# Mutating an antibody Fv against a gene transfer agent protein

Our target is a gene transfer agent protein from Alphaproteobacteria: MNEHVAFFGDGERTFALTPDLIIELERKTGAGIGSLCLRFPEGNFRHAELVEIIRLSLIGGGTTPKEAAALADTYAAKRPLTEPFPIAVAVLQAVWSGTPAPTTEGQALPNG

We start from this Fv, with its heavy (H:) and light (L:) chains each numbered sequentially: VH: EVQLVQSGAEVKKPGSSVKVSCKASGGYFIFFSYSWVRQAPGQGLEWMGVIYVKDGETDYAQKFQGRVTITADESTSTAYMELSSLRSEDTAVYYCARGVWFMRDGALHYWGQGTLVTVSS VL: NFMLTQPHSVSESPGKTVTISCTRSSGSIDSNAVQWYQQRPGSAPTTVIYRNSNRPSGVPDRFSGSIDSSSNSASLTISGLKTEDEADYYCQSLDSSTNAYVFGGGTKLTVL

Computed backbone of the complex, before any changes:
């Protein structure tokens, strides 16, 4: 499973998009996964696309659908974009190239 | 809106160094790779190297290894290319170009306007 | 290590179709994505095709990219040629074995 683990809202959460969830994401957003992977790092995305990546990846990471919807609404849809956006990019990166190797000391991920 | 704005033209003497800047606007700077590609008068495109900002990884074309250094400054959203021990053959337009750091597909989606570097005595 | 070979020049009349080839010297053309760049005289390059066949936003659909595994080549096809298409065209791939970006030698397209 290609996963991303991050603090989100009230605790540490696992985010993953399974193959079936990628298909659902494409259906919900109307955008291909390759397009999402290209556009998100550039800041070129719709708000709904961001929220759906977070919601569906929480489900793929083991969060129940009901709880994932509540978390995505509270901590992605209703927060400044700098907070959920880096998580969405990391989820897309995990889909594209797999879970990254541990970072070297002194490198930092963007803080949302 | 994505823009790559490069520093102005330079005239250099043989044996010196040049450092060209490429300032990016929009988004999170560290999510990108920045390549430097040059073009001598009347010639084709020649790749010099790349930095993957998030990872800090650099790769250089064998021809330029030892003479080129590519860096990035996150605080100013600026990539740099420094070429040392300049020769007249280094006279060229130098371009920066941007891809997505994790895709590793080689795609350069945006290009700077180019910086003419002239090396003459 | 591979090279990408393009014809030095091609020409065709307005309204017609031209195809520019890009042949890989060793290893499979299918192993690495192929990009195409347009450079009008006096201007910086712009991306017209990425990852074999995708068009960036704003690139007309008369530009298309394709791969031919049997000839180990990529092609850029421009239909409905316009005088504004007169430019130099470069193919490019990332060589995964050296992590080097490989450019073709370029093709001058003349629209007569």
């Amino acid at each position: 499973m290609n996963e991303h683990v991050a603090f989100f809202g009230d605790g540490e959460r696992t985010f993953a998009l399974t193959p079936d969830l990628i298909i659902e994401l494409e259906r919900k957003t109307g955008a291909g996964i390759g397009s999402l992977c290209l556009r998100f790092p550039e800041g070129n995305f719709r708000h709904a696309e961001l929220v759906e990546i977070i919601r569906l990846s929480l489900i793929g990471g083991g969060t129940t659908p009901k709880e994932a919807a509540a978390l995505a609404d509270t901590y992605a849809a209703k927060r400044p974009l700098t907070e959920p956006f880096p998580i969405a990019v990391a989820v897309l990166q995990a889909v594209w190239s797999g879970t990254p190797a541990p970072t070297t000391e002194g490198q930092a991920l963007p803080n949302g | 809106e994505v823009q790559l704005v490069q520093s102005g033209a330079e005239v250099k003497k043989p044996g010196s160094s040049v450092k060209v800047s490429c300032k990016a606007s929009g988004g999170y700077f560290i999510f990108f790779s920045y390549s430097w590609v040059r073009q001598a008068p009347g010639q084709g495109l020649e790749w010099m190297g790349v930095i993957y900002v998030k990872d800090g990884e650099t790769d250089y074309a064998q021809k330029f290894q030892g003479r080129v250094t590519i860096t990035a400054d996150e605080s100013t959203s600026t990539a740099y290319m420094e070429l040392s021990s300049l020769r007249s053959e280094d006279t060229a337009v130098y371009y920066c170009a941007r891809g997505v750091w994790f895709m590793r597909d080689g795609a350069l989606h945006y290009w700077g306007q180019g910086t003419l570097v002239t090396v003459s005595s | 290590n591979f090279m990408l070979t393009q014809p030095h020049s091609v020409s065709e009349s307005p309204g017609k179709t031209v195809t520019i080839s890009c042949t890989r010297s060793s290893g499979s053309i299918d192993s690495n994505a192929v990009q195409w760049y347009q450079q009008r005289p006096g201007s910086a390059p712009t991306t017209v095709i990425y990852r074999n066949s995708n068009r960036p936003s704003g690139v007309p659909d008369r530009f298309s990219g394709s791969i031919d595994s049997s000839s180990n080549s990529a092609s850029l096809t421009i239909s409905g040629l316009k005088t504004e298409d007169e430019a130099d065209y470069y193919c490019q791939s990332l060589d995964s074995s050296t992590n080097a970006y490989v450019f073709g030698g370029g093709t001058k397209l003349t629209v007569l």

Every structure and change in binding here is a computed prediction, not a measurement.

## H:D55Y and H:M103Y

Our first mutant combines H:D55Y with H:M103Y, and it is predicted to bind far more weakly than the starting design. Before the change, H:Met103 in CDR-H3 lies against target Cys37, Leu38 and Trp96 and makes a backbone hydrogen bond to that tryptophan. H:Asp55, in CDR-H2, only grazes target Gln107. The mutant cannot be placed reliably on the target. Perhaps a rigid ring fits poorly where flexible methionine sat, but either mutation could be responsible. We keep the starting design.

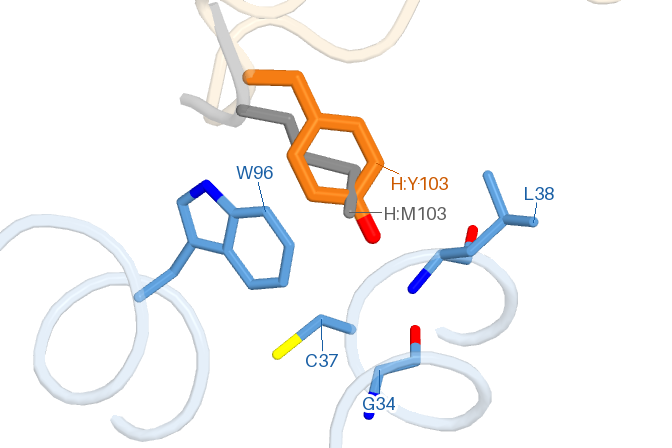
H:M103Y overlaid on the earlier pose, with the old side chain gray, the new one orange, and target Gly34, Cys37, Leu38 and Trp96 blue. In every panel, a dashed line is a polar contact in that particular model; a bond that most other predictions lack is treated as absent in the text.

## H:Y34F and H:R98K

With H:Y34F and H:R98K, the modelled interface improves. In CDR-H3, H:Arg98 hardly reached target Glu42, whereas H:Lys98 forms a salt bridge with it. Position H:34, in CDR-H1, has no lasting target contact with either ring. The pose also shifts: H:Val2 now meets Glu42, H:Tyr110 loses its hydrogen bond and packing there, and H:Phe32 leaves target Pro41. The new arrangement around the glutamate may explain the gain, though we cannot credit one mutation. Both enter the running best.

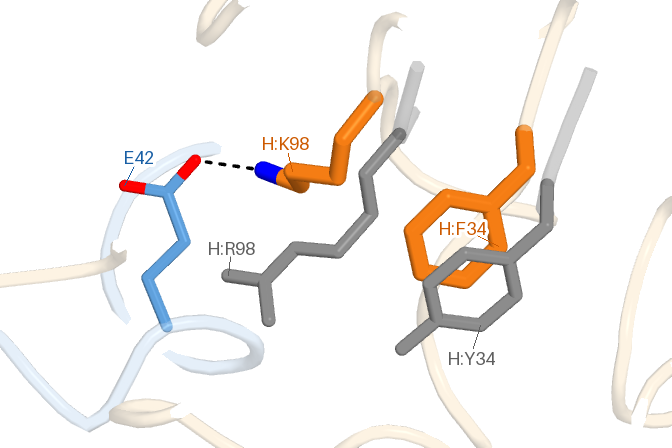
H:R98K and H:Y34F, shown with target Glu42.

## H:V100T and H:F102L

Now take H:V100T and H:F102L, both in CDR-H3. The modelled interface deteriorates sharply. In the running best, H:Val100 rests on target Leu38 and Pro41, while H:Phe102 nestles among target Cys37, Leu92, Gln93 and Trp96. No dependable pose emerges for the mutant. Plausibly, adding a hydroxyl and removing an aromatic ring spoils the match to this largely nonpolar surface. We keep neither mutation.

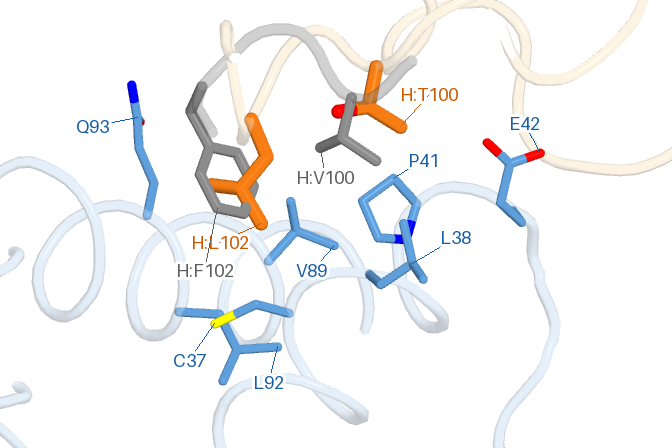
H:F102L and H:V100T among target Cys37, Leu38, Pro41, Glu42, Val89, Leu92 and Gln93.

## H:K98R and H:W101N

The mutant carrying H:K98R and H:W101N is predicted to bind more weakly than the running best. H:Trp101, in CDR-H3, covered target Val89 and Gln93, but the small, polar asparagine holds on to neither. The restored arginine keeps the salt bridge to target Glu42, where H:Tyr28 gains contact and H:Val2 loses it. H:Phe32 and H:Phe102 both pick up target Pro41. Losing the broad indole is a likely cost, although arginine may contribute, and we drop both mutations.

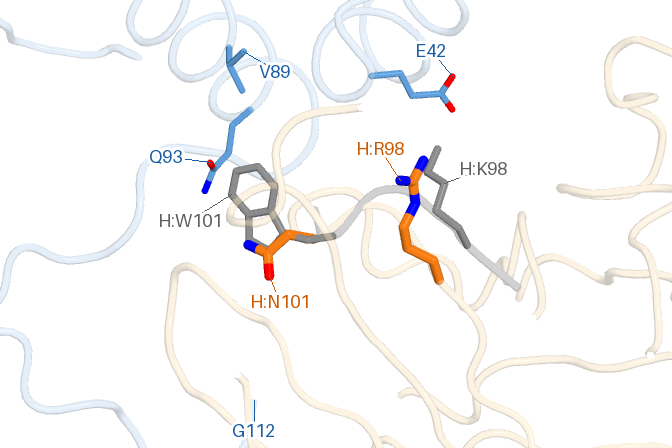
H:K98R and H:W101N with target Glu42, Val89, Gln93 and Gly112.

## H:D55I and H:F102H

What about H:D55I with H:F102H? Predicted binding is much weaker, so the running best stands. H:Asp55 had no persistent target contact, while H:Phe102 sat against the target's helices, and the mutant's position is too uncertain to read new contacts. Histidine keeps a ring, but a smaller, more polar one, which may suit target Leu92 and Trp96 poorly. We cannot separate that from the effect of the isoleucine.

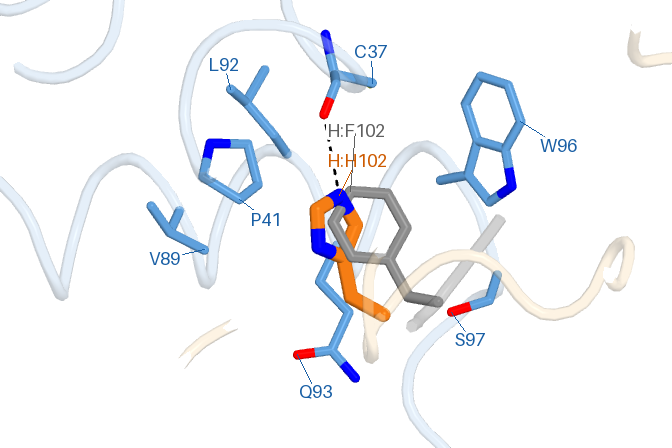
H:F102H beside target Cys37, Pro41, Val89, Leu92, Gln93, Trp96 and Ser97.

## H:F102M and H:Y110L

Pair H:F102M with H:Y110L, and the modelled interface deteriorates badly. H:Tyr110, at the end of CDR-H3, was only brushing target Glu42, whereas H:Phe102 was well packed. The mutant has no trustworthy pose. Since methionine is nonpolar too, the flat shape of phenylalanine may matter, but the leucine could also disturb the loop. Neither is carried forward.

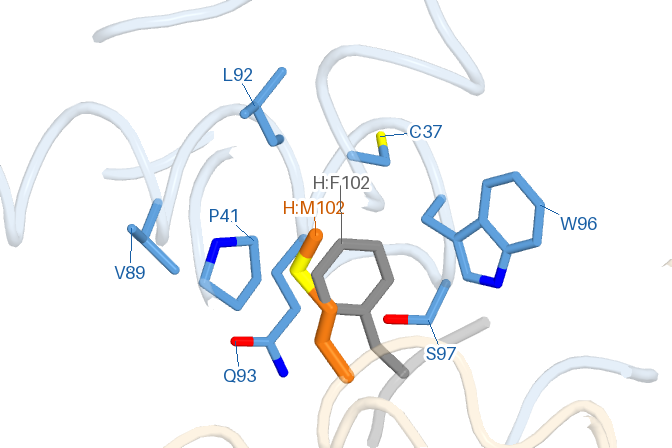
H:F102M with target Cys37, Pro41, Val89, Leu92, Gln93, Trp96 and Ser97.

## H:W101T and L:R51S

Next come H:W101T and L:R51S, and this mutant is predicted to bind far more weakly. H:Trp101 lay across target Val89 and Gln93, and L:Arg51, in CDR-L2, leaned on target Trp96. Arginine's flat, charged end is generally a good partner for an aromatic ring. Both replacements are probably too short to reach those partners, though without a reliable pose we cannot check. The running best is unchanged.

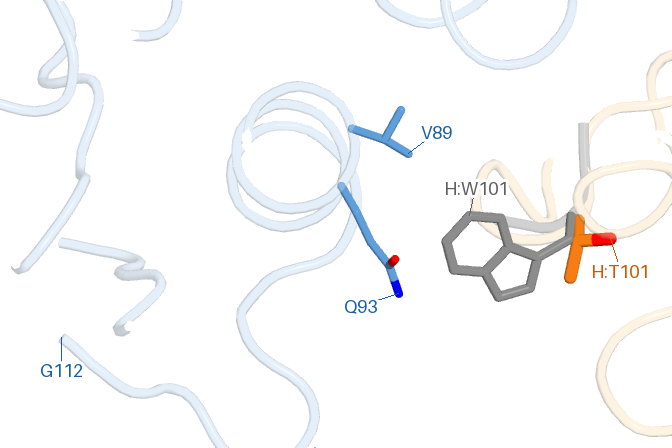
H:W101T near target Val89, Gln93 and Gly112.

## H:K98R and L:L94I

When H:K98R comes with L:L94I, the modelled interface deteriorates. Position L:94, in CDR-L3, makes no stable target contact before or after, and arginine still pairs with target Glu42. The pose moves, however, taking H:Val2 off Glu42 and bringing H:Phe32 onto target Pro41. Notice that both mutants restoring arginine lose that valine contact. Lysine may therefore support a better seating, although neither mutant isolates it. We stay with the running best.

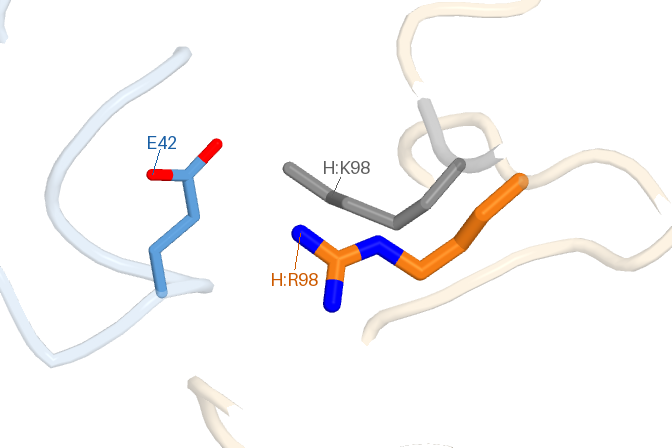
H:K98R opposite target Glu42.

## H:D55H and H:M103V

Combining H:D55H and H:M103V gives a mutant predicted to bind much more weakly, and we set it aside. H:Met103 was touching target Cys37 and Trp96, with its backbone hydrogen bond intact, while H:Asp55 had no regular target partner. The mutant finds no convincing placement. Short, branched valine might lose methionine's reach, but both changes at H:103 have come with a change at H:55, so the cause stays open.

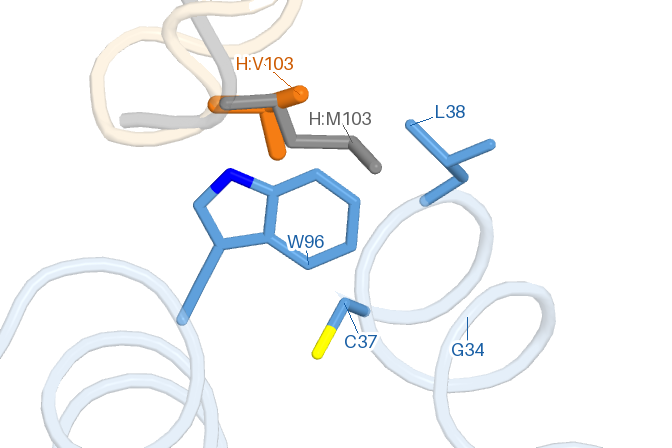
H:M103V alongside target Gly34, Cys37, Leu38 and Trp96.

## H:D55M

Here is H:D55M alone, and the modelled interface deteriorates severely. The aspartate had no consistent hold on the target, yet with methionine the whole pose becomes uncertain. The contacts do not explain this. Perhaps aspartate supports the shape of CDR-H2 or supplies useful charge. We keep it, and we should be wary of blaming the partner mutations in earlier mutants that also replaced it.

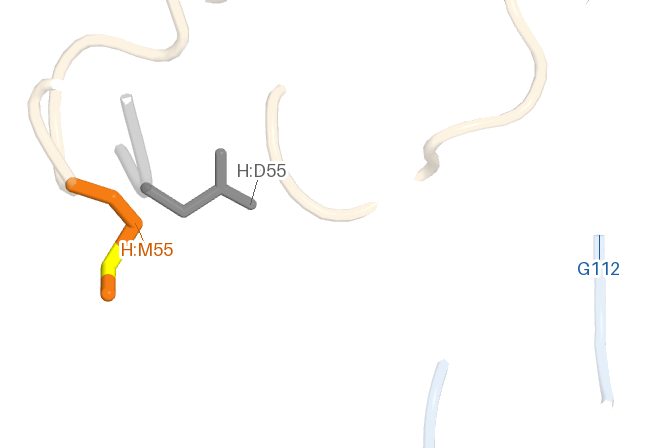
H:D55M, shown with target Gly112.

## H:D55P

With H:D55P, the Fv is predicted to bind more weakly, though the loss is smaller than with methionine. Neither aspartate nor proline engages the target steadily. Elsewhere, H:Phe102 trades target Leu92 for Pro41, which suggests an indirect effect on how CDR-H3 sits. Again, the running best keeps its aspartate.

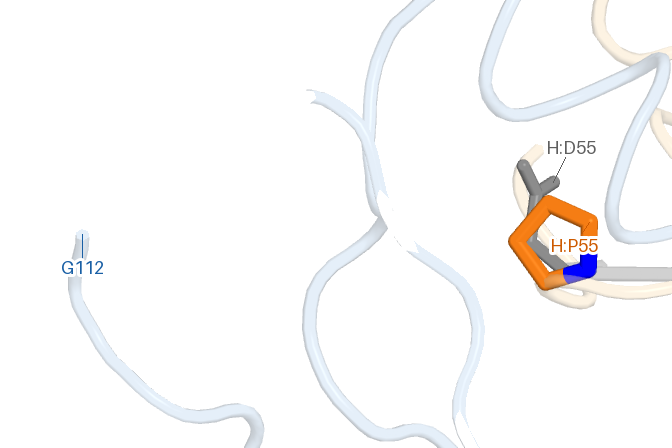
H:D55P, with target Gly112 drawn.

## H:D55Y and L:R51I

Put H:D55Y together with L:R51I, and predicted binding weakens greatly. L:Arg51 had rested against target Trp96, H:Asp55 had no firm contact, and the mutant cannot be positioned with confidence. Isoleucine may be a poor substitute beside the indole, but losing the aspartate could be enough by itself. We discard both mutations.

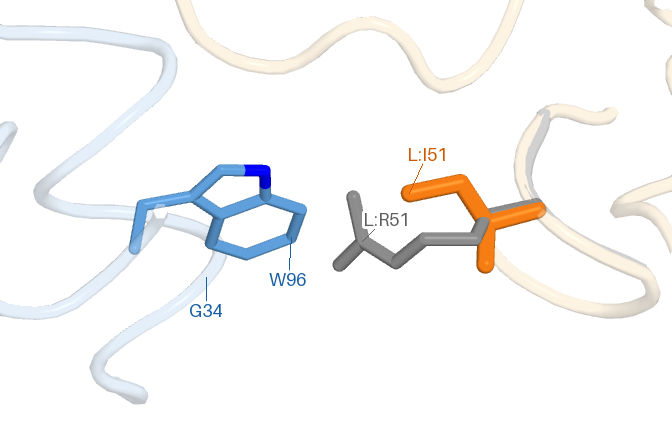
L:R51I superimposed on the earlier pose, with target Gly34 and Trp96.

## H:V100I and L:S96K

The mutant with H:V100I and L:S96K is predicted to bind more tightly. H:Ile100 retains valine's contacts with target Leu38 and Pro41 and also reaches Glu42. In CDR-L3, L:Lys96 just skims target Asn111, where serine had no steady contact. A slightly larger nonpolar side chain at H:100 plausibly fills the space better, although the lysine may share the credit. Both join the running best.

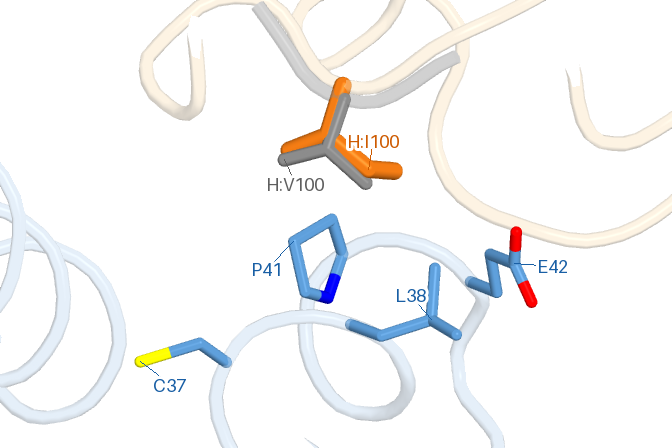
H:V100I against target Cys37, Leu38, Pro41 and Glu42.

## H:F31Y

H:F31Y adds a hydroxyl in CDR-H1, and the modelled interface improves. Tyrosine sits on target Pro41, Phe85 and Val89, just as phenylalanine did, while neighbouring H:Phe32 regains Pro41. We see no hydrogen bond from the hydroxyl to the target, so the benefit may come from how the loop settles. This mutant becomes the running best.

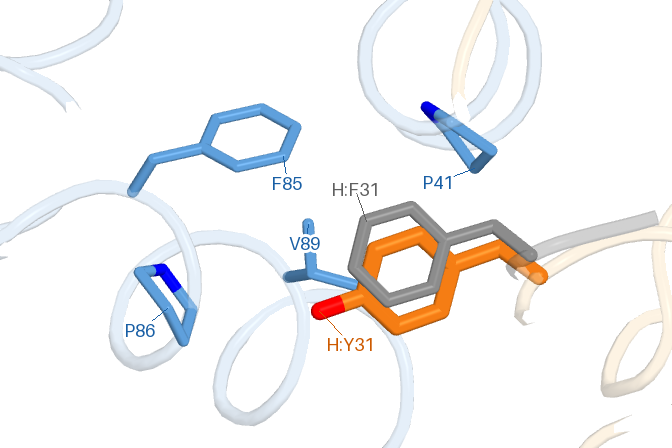
H:F31Y beside target Pro41, Phe85, Pro86 and Val89.

## The resulting design and what this target wants

The best design overall carries H:F31Y, H:Y34F, H:R98K, H:V100I and L:S96K, and it is predicted to bind far more tightly than the starting Fv. Here is its sequence: VH: EVQLVQSGAEVKKPGSSVKVSCKASGGYFIYFSFSWVRQAPGQGLEWMGVIYVKDGETDYAQKFQGRVTITADESTSTAYMELSSLRSEDTAVYYCAKGIWFMRDGALHYWGQGTLVTVSS VL: NFMLTQPHSVSESPGKTVTISCTRSSGSIDSNAVQWYQQRPGSAPTTVIYRNSNRPSGVPDRFSGSIDSSSNSASLTISGLKTEDEADYYCQSLDKSTNAYVFGGGTKLTVL

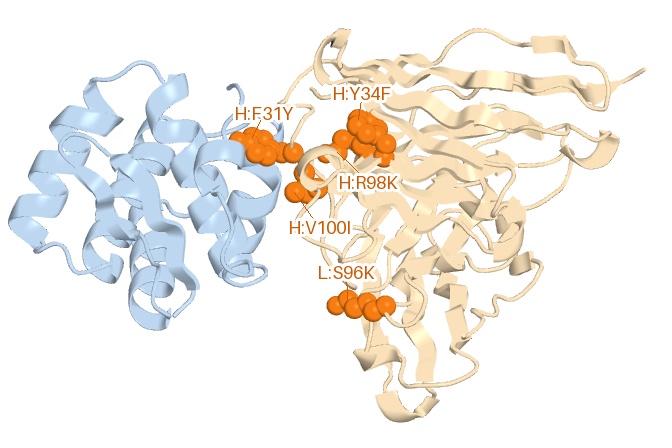
The whole final complex, with the target pale blue, the binder pale orange, and side chains that differ from the start as orange spheres.

So what do the predictions favor? In this confidently modelled complex, CDR-H3 covers the target's helices with large nonpolar side chains. H:Ile100 meets Leu38 and Pro41, H:Trp101 lies on Gln93, and H:Phe102 sits among Cys37, Pro41, Leu92, Gln93 and Trp96. Flexible H:Met103 adds packing and a backbone hydrogen bond to Trp96. L:Arg51 flanks that tryptophan, while H:His109 and L:Tyr50 close around target Leu38.

Around target Pro41 and Phe85, the predictions favor the aromatic rings of CDR-H1: H:Tyr28, whose backbone hydrogen bonds to that of Pro41, along with H:Tyr31 and H:Phe32. Target Glu42 calls for a positive partner at H:98, apparently lysine in preference to arginine. Of the retained mutations, only H:F31Y shows its benefit in isolation.

The predictions disfavor mutants that shrink H:Trp101, make H:100 polar, or replace H:Phe102, H:Met103 or L:Arg51, though all that evidence comes from paired mutations. They also favor leaving H:Asp55 alone, which reminds us that a residue with no steady target contact is not necessarily free to change.